# Side-chain edits in a minibinder against a DUF4188 domain-containing protein

The surface that the binder covered on its target, a DUF4188 domain-containing protein from Microbacterium, comprised a helical stretch rich in aromatic residues, its neighbouring loops and parts of nearby strands. Tryptophans and prolines gave it a hydrophobic character, while several arginines supplied positive charge. All structures and binding outcomes described here came from computation rather than measurement.

Target sequence: MRSKPERLTHDYDGELVVFLIGMRINRWSRVRDWWPTFTAMPPMIRELMSDPDSGAVGYRLFGLPRTPSVLLYWTSLDKLYEYASNPDAKHRPAWGAFNRRARTANGSVGIWHETFVVERAETLYYAMPPTGLGAATALKPVTKKHASDRMHEGRTAPA

Starting binder, 64 residues: MITDKEVAEMIVDVFNEFSDQKFTVKQDGDEVSILVEDPELFTDEELKKFSKAVLERYDLLQNQ

Here is the predicted structure of the unmutated complex.
């Protein structure tokens, strides 16, 4: 007997902020320009994820290998800014140094970041491992009516 | 002297030596990339080993 995968969605209705931050390694050969920034990000993410009061609840890595990038799900814009400005945060200097190193690298390293305050989120996970906003917060089954409406409205468009 | 491809290959060798994740180098014309499926955060121990090896091997490449 086999079980049918469930359609899942996120179960979270509080404040949501999506923060994206990344770098582009324009010149691999300029290791001293990009290595410190590249190696600073995993410990910073680990610090944020290990603190239940940080406001950061999940992350996704993307853009590897040339554009190492992280998407962070935050439950508070104020906590995002508090972390960015907190002199006592263990890896906060790496955050500030991220911008400073790019400016001194003569274009061998690019940097970027974007912050989105999310008014409304809609998610669907089918036959997926825990991922995205659902993994960062919580998952729940899509209701029978809701699942039918979603499939009809867009996710089951032709084929 | 030192090319992006030479450094990317050295980086991949270091990553594959000290991590359970598997990385490869891809070249598409003049663009060099490092590939990994389903990347995970490097541990502090991995980062320590990577940094030691990368910087030592980079210095050797520069002194040739």
């Amino acid at each position: 007997m086999r079980s049918k995968p469930e359609r899942l969605t996120h179960d979270y209705d509080g404040e949501l902020v999506v923060f994206l931050i990344g770098m582009r390694i324009n010149r691999w050969s300029r290791v001293r320009d990009w290595w410190p920034t590249f190696t600073a990000m995993p410990p910073m993410i680990r610090e944020l994820m290990s603190d239940p009061d940080s406001g950061a609840v999940g992350y996704r890595l993307f853009g590897l290998p040339r554009t190492p990038s992280v998407l962070l799900y935050w439950t508070s814009l104020d906590k995002l800014y508090e972390y960015a400005s907190n002199p006592d945060a263990k890896h906060r200097p790496a955050w500030g140094a991220f911008n400073r190193r790019a400016r001194t690298a003569n274009g061998s390293v690019g940097i970027w970041h974007e912050t989105f305050v999310v008014e409304r989120a809609e998610t669907l996970y089918y036959a997926m491992p825990p991922t995205g906003l659902g993994a960062a917060t919580a998952l729940k089954p899509v209701t029978k009516k809701h699942a039918s409406d979603r499939m009809h409205e867009g996710r089951t468009a032709p084929a | 002297m030192i090319t992006d491809k030479e450094v990317a290959e050295m980086i991949v060798d270091v990553f594959n030596e000290f991590s359970d994740q598997k990385f490869t180098v891809k070249q598409d014309g003049d663009e060099v990339s490092i590939l990994v499926e389903d990347p995970e955060l490097f541990t502090d121990e991995e980062l320590k080993k990577f940094s030691k090896a990368v910087l030592e091997r980079y210095d050797l490449l520069q002194n040739q």

In the starting model, the binder's first helix lay against target Trp28, Trp34, Trp35 and Phe38, and its second strand ran past target Pro65 and Arg66. The following loop reached target Ile45, Tyr59 and Leu61, and the second helix crossed target Trp35 and Arg32. Each candidate was compared with its parent, the best design up to that point.

## L41A and F42Y

The candidate carrying L41A and F42Y was predicted to bind far more loosely than the parent, and it could not be placed reliably on the target. Binder Leu41 had nestled among target Pro42, Ile45, Tyr59 and Leu61, while binder Phe42 had rested on target Phe38. Alanine probably left the hydrophobic patch uncovered, although the added tyrosine hydroxyl may also have interfered.

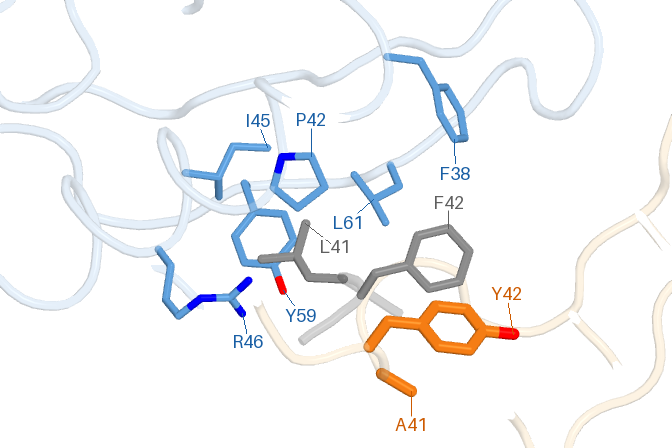
L41A and F42Y laid onto the parent's pose, with old side chains gray, new ones orange, and target Phe38, Pro42, Ile45, Arg46, Tyr59 and Leu61 blue. These views use one predicted model apiece and draw its polar contacts as dashes; some don't hold up in repeat predictions, and the text doesn't count them.

## F42Q and S51R

F42Q with S51R greatly reduced predicted target engagement, leaving no dependable binding geometry. Glutamine removed the ring that had met target Phe38, and arginine replaced a small serine hydrogen-bonded to target Trp35. Lost aromatic packing, crowding or both could have been responsible.

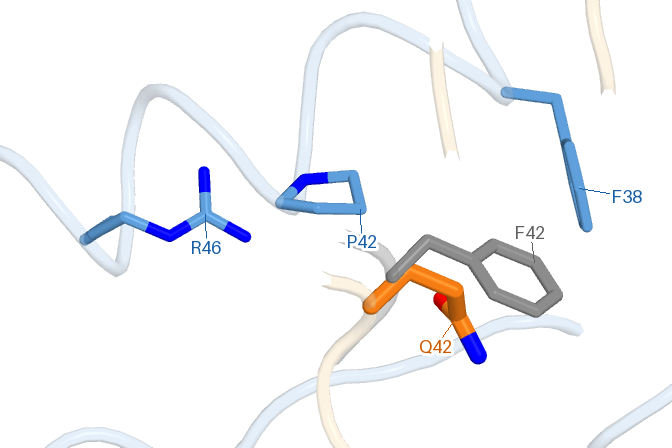
F42Q beside target Phe38, Pro42 and Arg46.

## I11E and L55K

The I11E and L55K variant was modelled as binding far worse, with its position unresolved. Binder Ile11 had packed against target Trp34, whereas binder Leu55 had only grazed target Val31. Burying a carboxylate against tryptophan is generally costly, which made I11E the likelier, though unproven, cause.

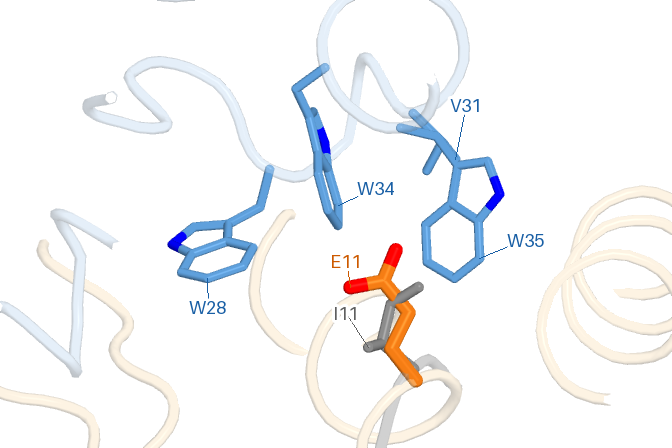
I11E among target Trp28, Val31, Trp34 and Trp35.

## F42Q and Y58D

Following F42Q and Y58D, the binder was expected to bind much less tightly, and no convincing complex emerged. Besides the ring facing target Phe38, it lost Tyr58, which had covered target Val31 and Arg32 and hydrogen-bonded to the backbone of target Ser29. Aspartate was presumably too short for either role, but its effect was not separated from that of F42Q.

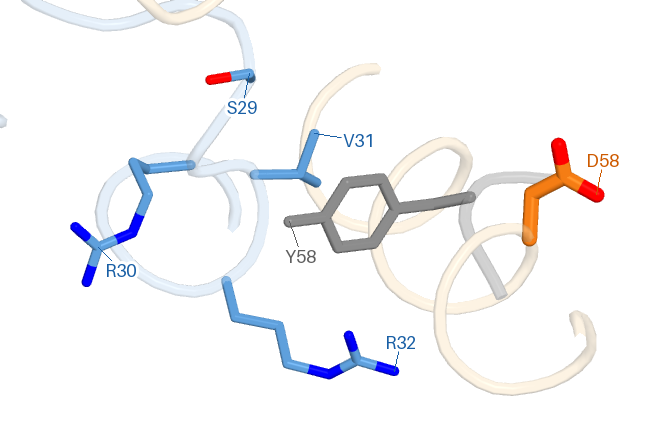
Y58D laid onto the parent's pose near target Ser29, Arg30, Val31 and Arg32.

## V7A

With V7A in place, the binder plausibly bound better, according to the prediction, and this candidate became the parent. Alanine in the first helix touched target Trp28 and Ser29 just as valine had, so the contacts did not explain the gain. Its smaller size or greater preference for helices may have helped.

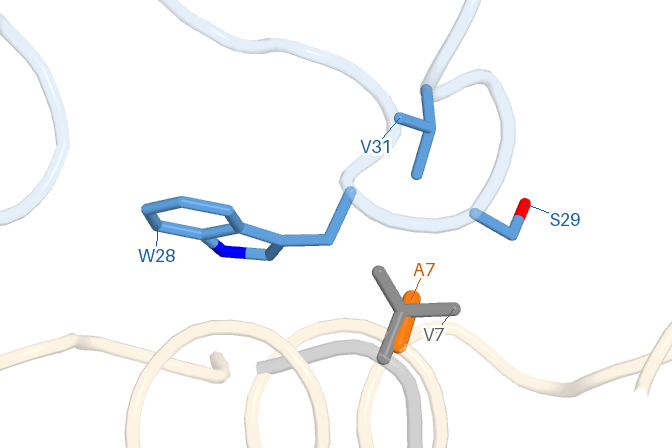
V7A beside target Trp28, Ser29 and Val31.

## A7R and L41D

A7R with L41D gave a binder predicted to be far looser than the parent, without a settled placement. A long, charged side chain replaced the methyl group against target Trp28 and Ser29, and a carboxylate replaced the leucine facing target Ile45, Tyr59 and Leu61. Either charge could have been poorly accommodated.

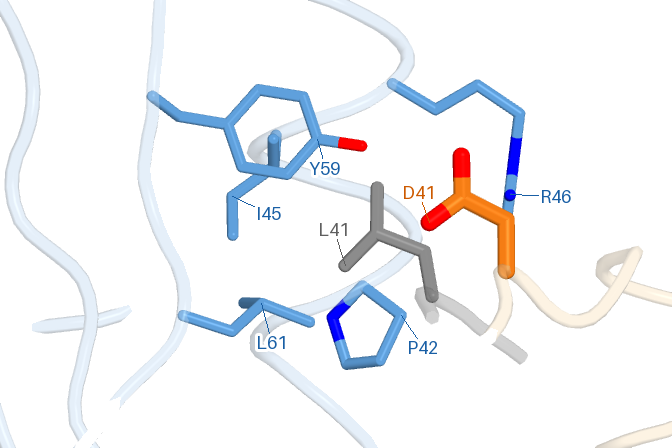
L41D laid onto the parent's pose against target Pro42, Ile45, Arg46, Tyr59 and Leu61.

## S33G and L55Y

S33G and L55Y improved computed engagement, and both were carried forward. Binder Leu55 had scarcely reached target Arg32, but tyrosine packed against both Arg32 and Trp35, partners well suited to an aromatic ring. Binder Gly33 only brushed target Trp28 and Pro65, where serine had packed against the proline, and binder Ser51 lost its packing against target Trp35. The tyrosine offered the simplest explanation, although it was not tested alone.

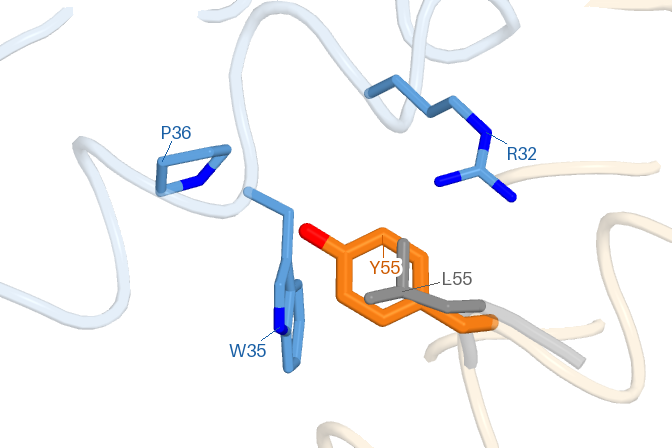
L55Y beside target Arg32, Trp35 and Pro36.

## G33S and Y55V

The G33S and Y55V variant probably bound worse, as modelled. Valine kept no stable hold on target Arg32 or Trp35, and the restored serine merely skimmed target Arg66. Binder Phe23 and Ser51 gained packing against target Pro65 and Trp35, respectively, apparently too little to compensate. This was again consistent with a useful ring at binder position 55.

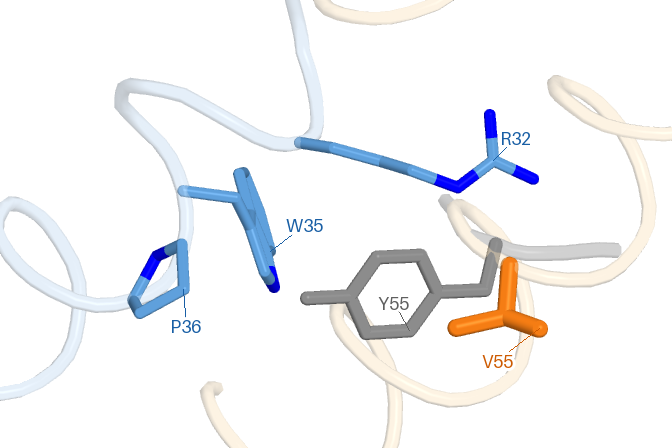
Y55V beside target Arg32, Trp35 and Pro36.

## D4K and F15I

After D4K and F15I, much weaker binding was predicted, and the binder's orientation became uncertain. Binder Asp4 had formed a salt bridge with target Arg27 and hydrogen bonds to target Ser29 and the backbone of Trp28. Lysine could not accept such bonds and would be repelled by arginine. Isoleucine simultaneously removed the ring lying against target Trp35 and Phe38.

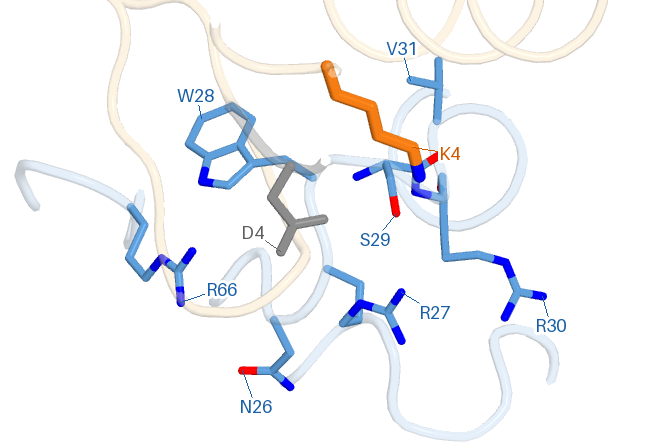
D4K laid onto the parent's pose near target Arg27, Trp28, Ser29 and Val31.

## D4K and G33T

With D4K and G33T in place, the binder was computed to bind far worse, again lacking a trustworthy pose. Threonine added a branched side chain where glycine had lightly touched target Trp28 and Pro65. A second large loss involving D4K pointed to the polar network around target Arg27, without excluding harm from threonine.

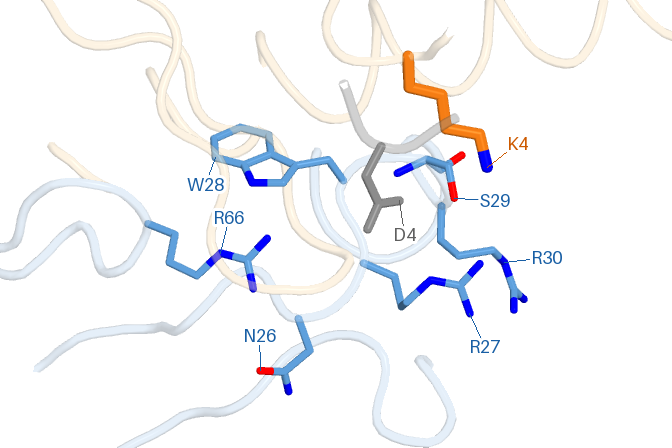
D4K laid onto the parent's pose near target Arg27, Trp28, Ser29 and Arg66.

## I34M

I34M left the binder likely looser than the parent in the prediction. Methionine still packed against target Trp28 and also against Pro65, but the backbone-to-backbone hydrogen bond with that proline disappeared. Isoleucine, whose branched side chain favours strands, may have held the binder backbone in better register.

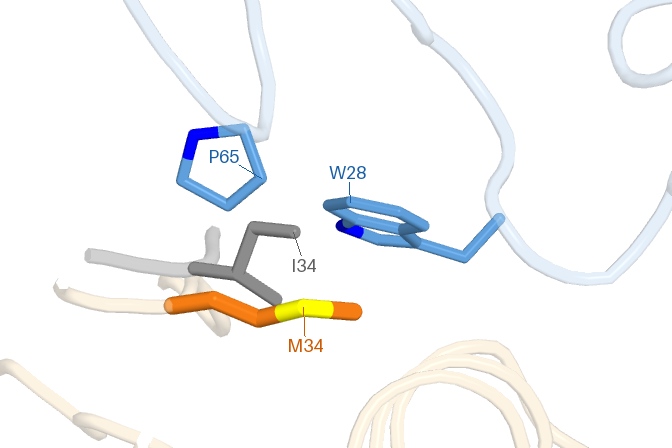
I34M beside target Trp28 and Pro65.

## T43W

Predicted engagement after T43W was comparable to the parent's, and the edit was not kept. Threonine had hardly touched target Arg46, whereas tryptophan hydrogen-bonded to the backbone of target Phe38 and packed among target Phe38, Met41, Pro42, Leu61, Leu64, Pro68 and Val70. Binder Glu45 also gained a salt bridge to target Arg46. However, binder Leu41 lost target Pro42 and Ile45, and binder Ile11 lost target Trp35, suggesting that new contacts were traded for old.

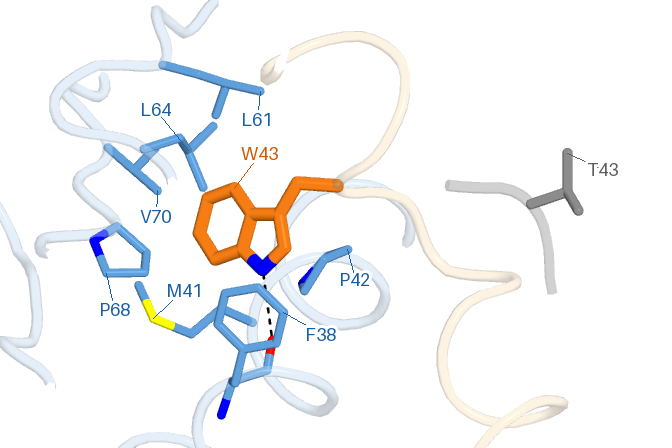
T43W among target Phe38, Met41, Pro42, Leu61, Leu64, Pro68 and Val70, with the parent laid onto the new pose.

## I11V and L35A

The I11V and L35A variant was predicted to bind better and became the parent. Valine retained target Trp34 but gave up Trp35, and alanine lost leucine's contact with target Pro65, while binder Glu31 gained packing against target Arg66. These contacts did not readily explain the improvement. Smaller side chains may have eased the fit, but neither edit could be credited separately.

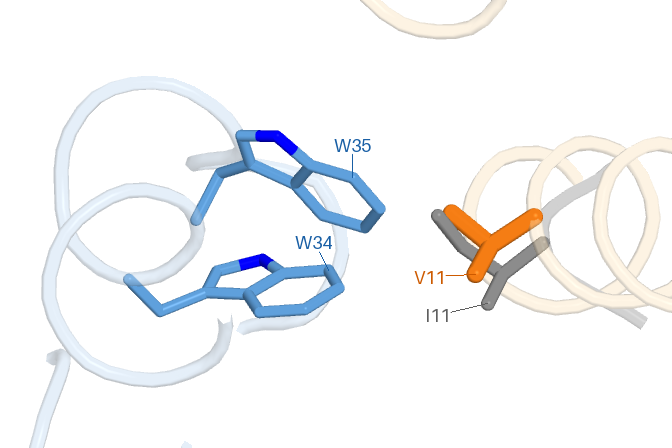
I11V beside target Trp34 and Trp35.

## F15A and E40M

Following F15A and E40M, the binder was expected to hold the target far less tightly. Alanine abandoned target Trp35 and Phe38. Binder Glu40 had only grazed target Leu61, but methionine took up the patch that binder Leu41 occupied in the parent, suggesting a shifted loop. Despite some new packing elsewhere, binder Asp4 stopped packing against target Arg27, and binder Ala7 and Ala8 lost target Trp28. The pair appeared to have disturbed the wider interface.

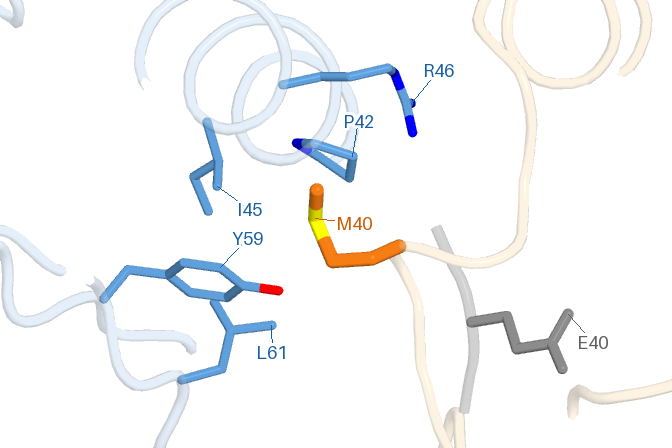
E40M against target Pro42, Ile45, Arg46, Tyr59 and Leu61, with the parent laid onto the new pose.

## V11Y

With V11Y in place, modelled binding was far worse. Tyrosine kept valine's contact with target Trp34, reached target Trp28 and Val31, and hydrogen-bonded to the Trp28 backbone. Yet binder Ala8, Phe15 and Tyr58 lost their packing against target Trp28, Phe38 and Arg32, respectively. The bulky ring probably acted as a wedge between the surfaces.

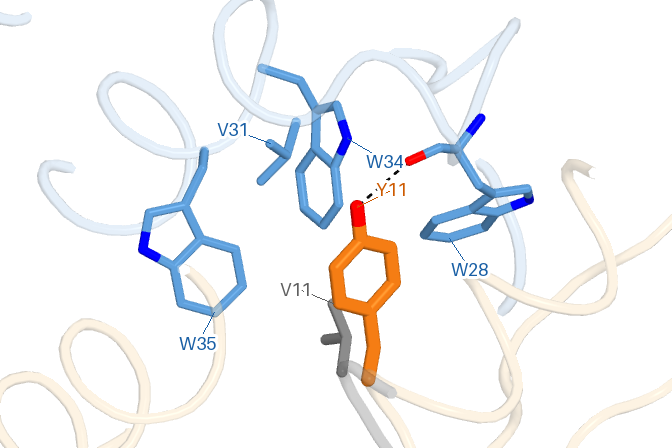
V11Y among target Trp28, Val31, Trp34 and Trp35.

## I34M and D44Y

The candidate combining I34M and D44Y was predicted to be much looser than the parent, with no credible bound arrangement. Binder Ile34 had engaged target Trp28 and Pro65, and binder Asp44 had formed a salt bridge with target Arg46. Because I34M alone had cost less, albeit in an earlier parent, removing that charge pair probably added to the loss.

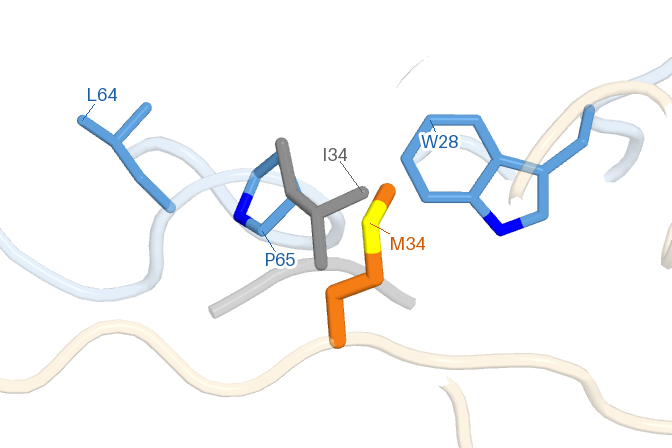
I34M beside target Trp28, Leu64 and Pro65.

## The final design and the preferences of the target

The best design carried V7A, I11V, S33G, L35A and L55Y. It was predicted to bind far better than the starting binder, and its interface was modelled with confidence.

Final sequence: MITDKEAAEMVVDVFNEFSDQKFTVKQDGDEVGIAVEDPELFTDEELKKFSKAVYERYDLLQNQ

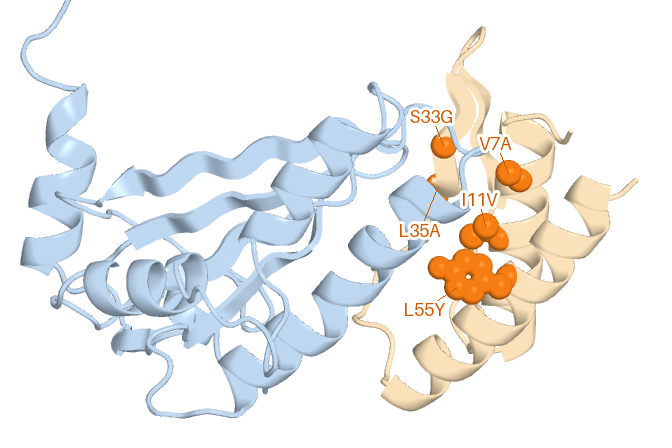
The final complex, with the target pale blue, the binder pale orange and side chains that differ from the start as orange spheres.

The predictions favoured a hydrophobic centre bordered by acidic residues. At the centre, aromatic binder residues Phe15, Phe42, Tyr55 and Tyr58 covered the target surface from Val31 to Phe38, and aliphatic Leu41 met the patch around target Ile45 and Leu61. At the border, binder Asp4 and Asp44 paired with target Arg27 and Arg46. Support for these positions came from paired edits, while the salt bridges from binder Glu31 and Asp59 to other target arginines went untested.

Single edits favoured alanine over valine at binder position 7, valine over tyrosine at 11, and isoleucine over methionine at 34. The predictions argued against reversing the charge at binder position 4, placing charges on hydrophobic contacts, and removing the central rings. They also gave no advantage to added bulk that gained contacts at the expense of its neighbours.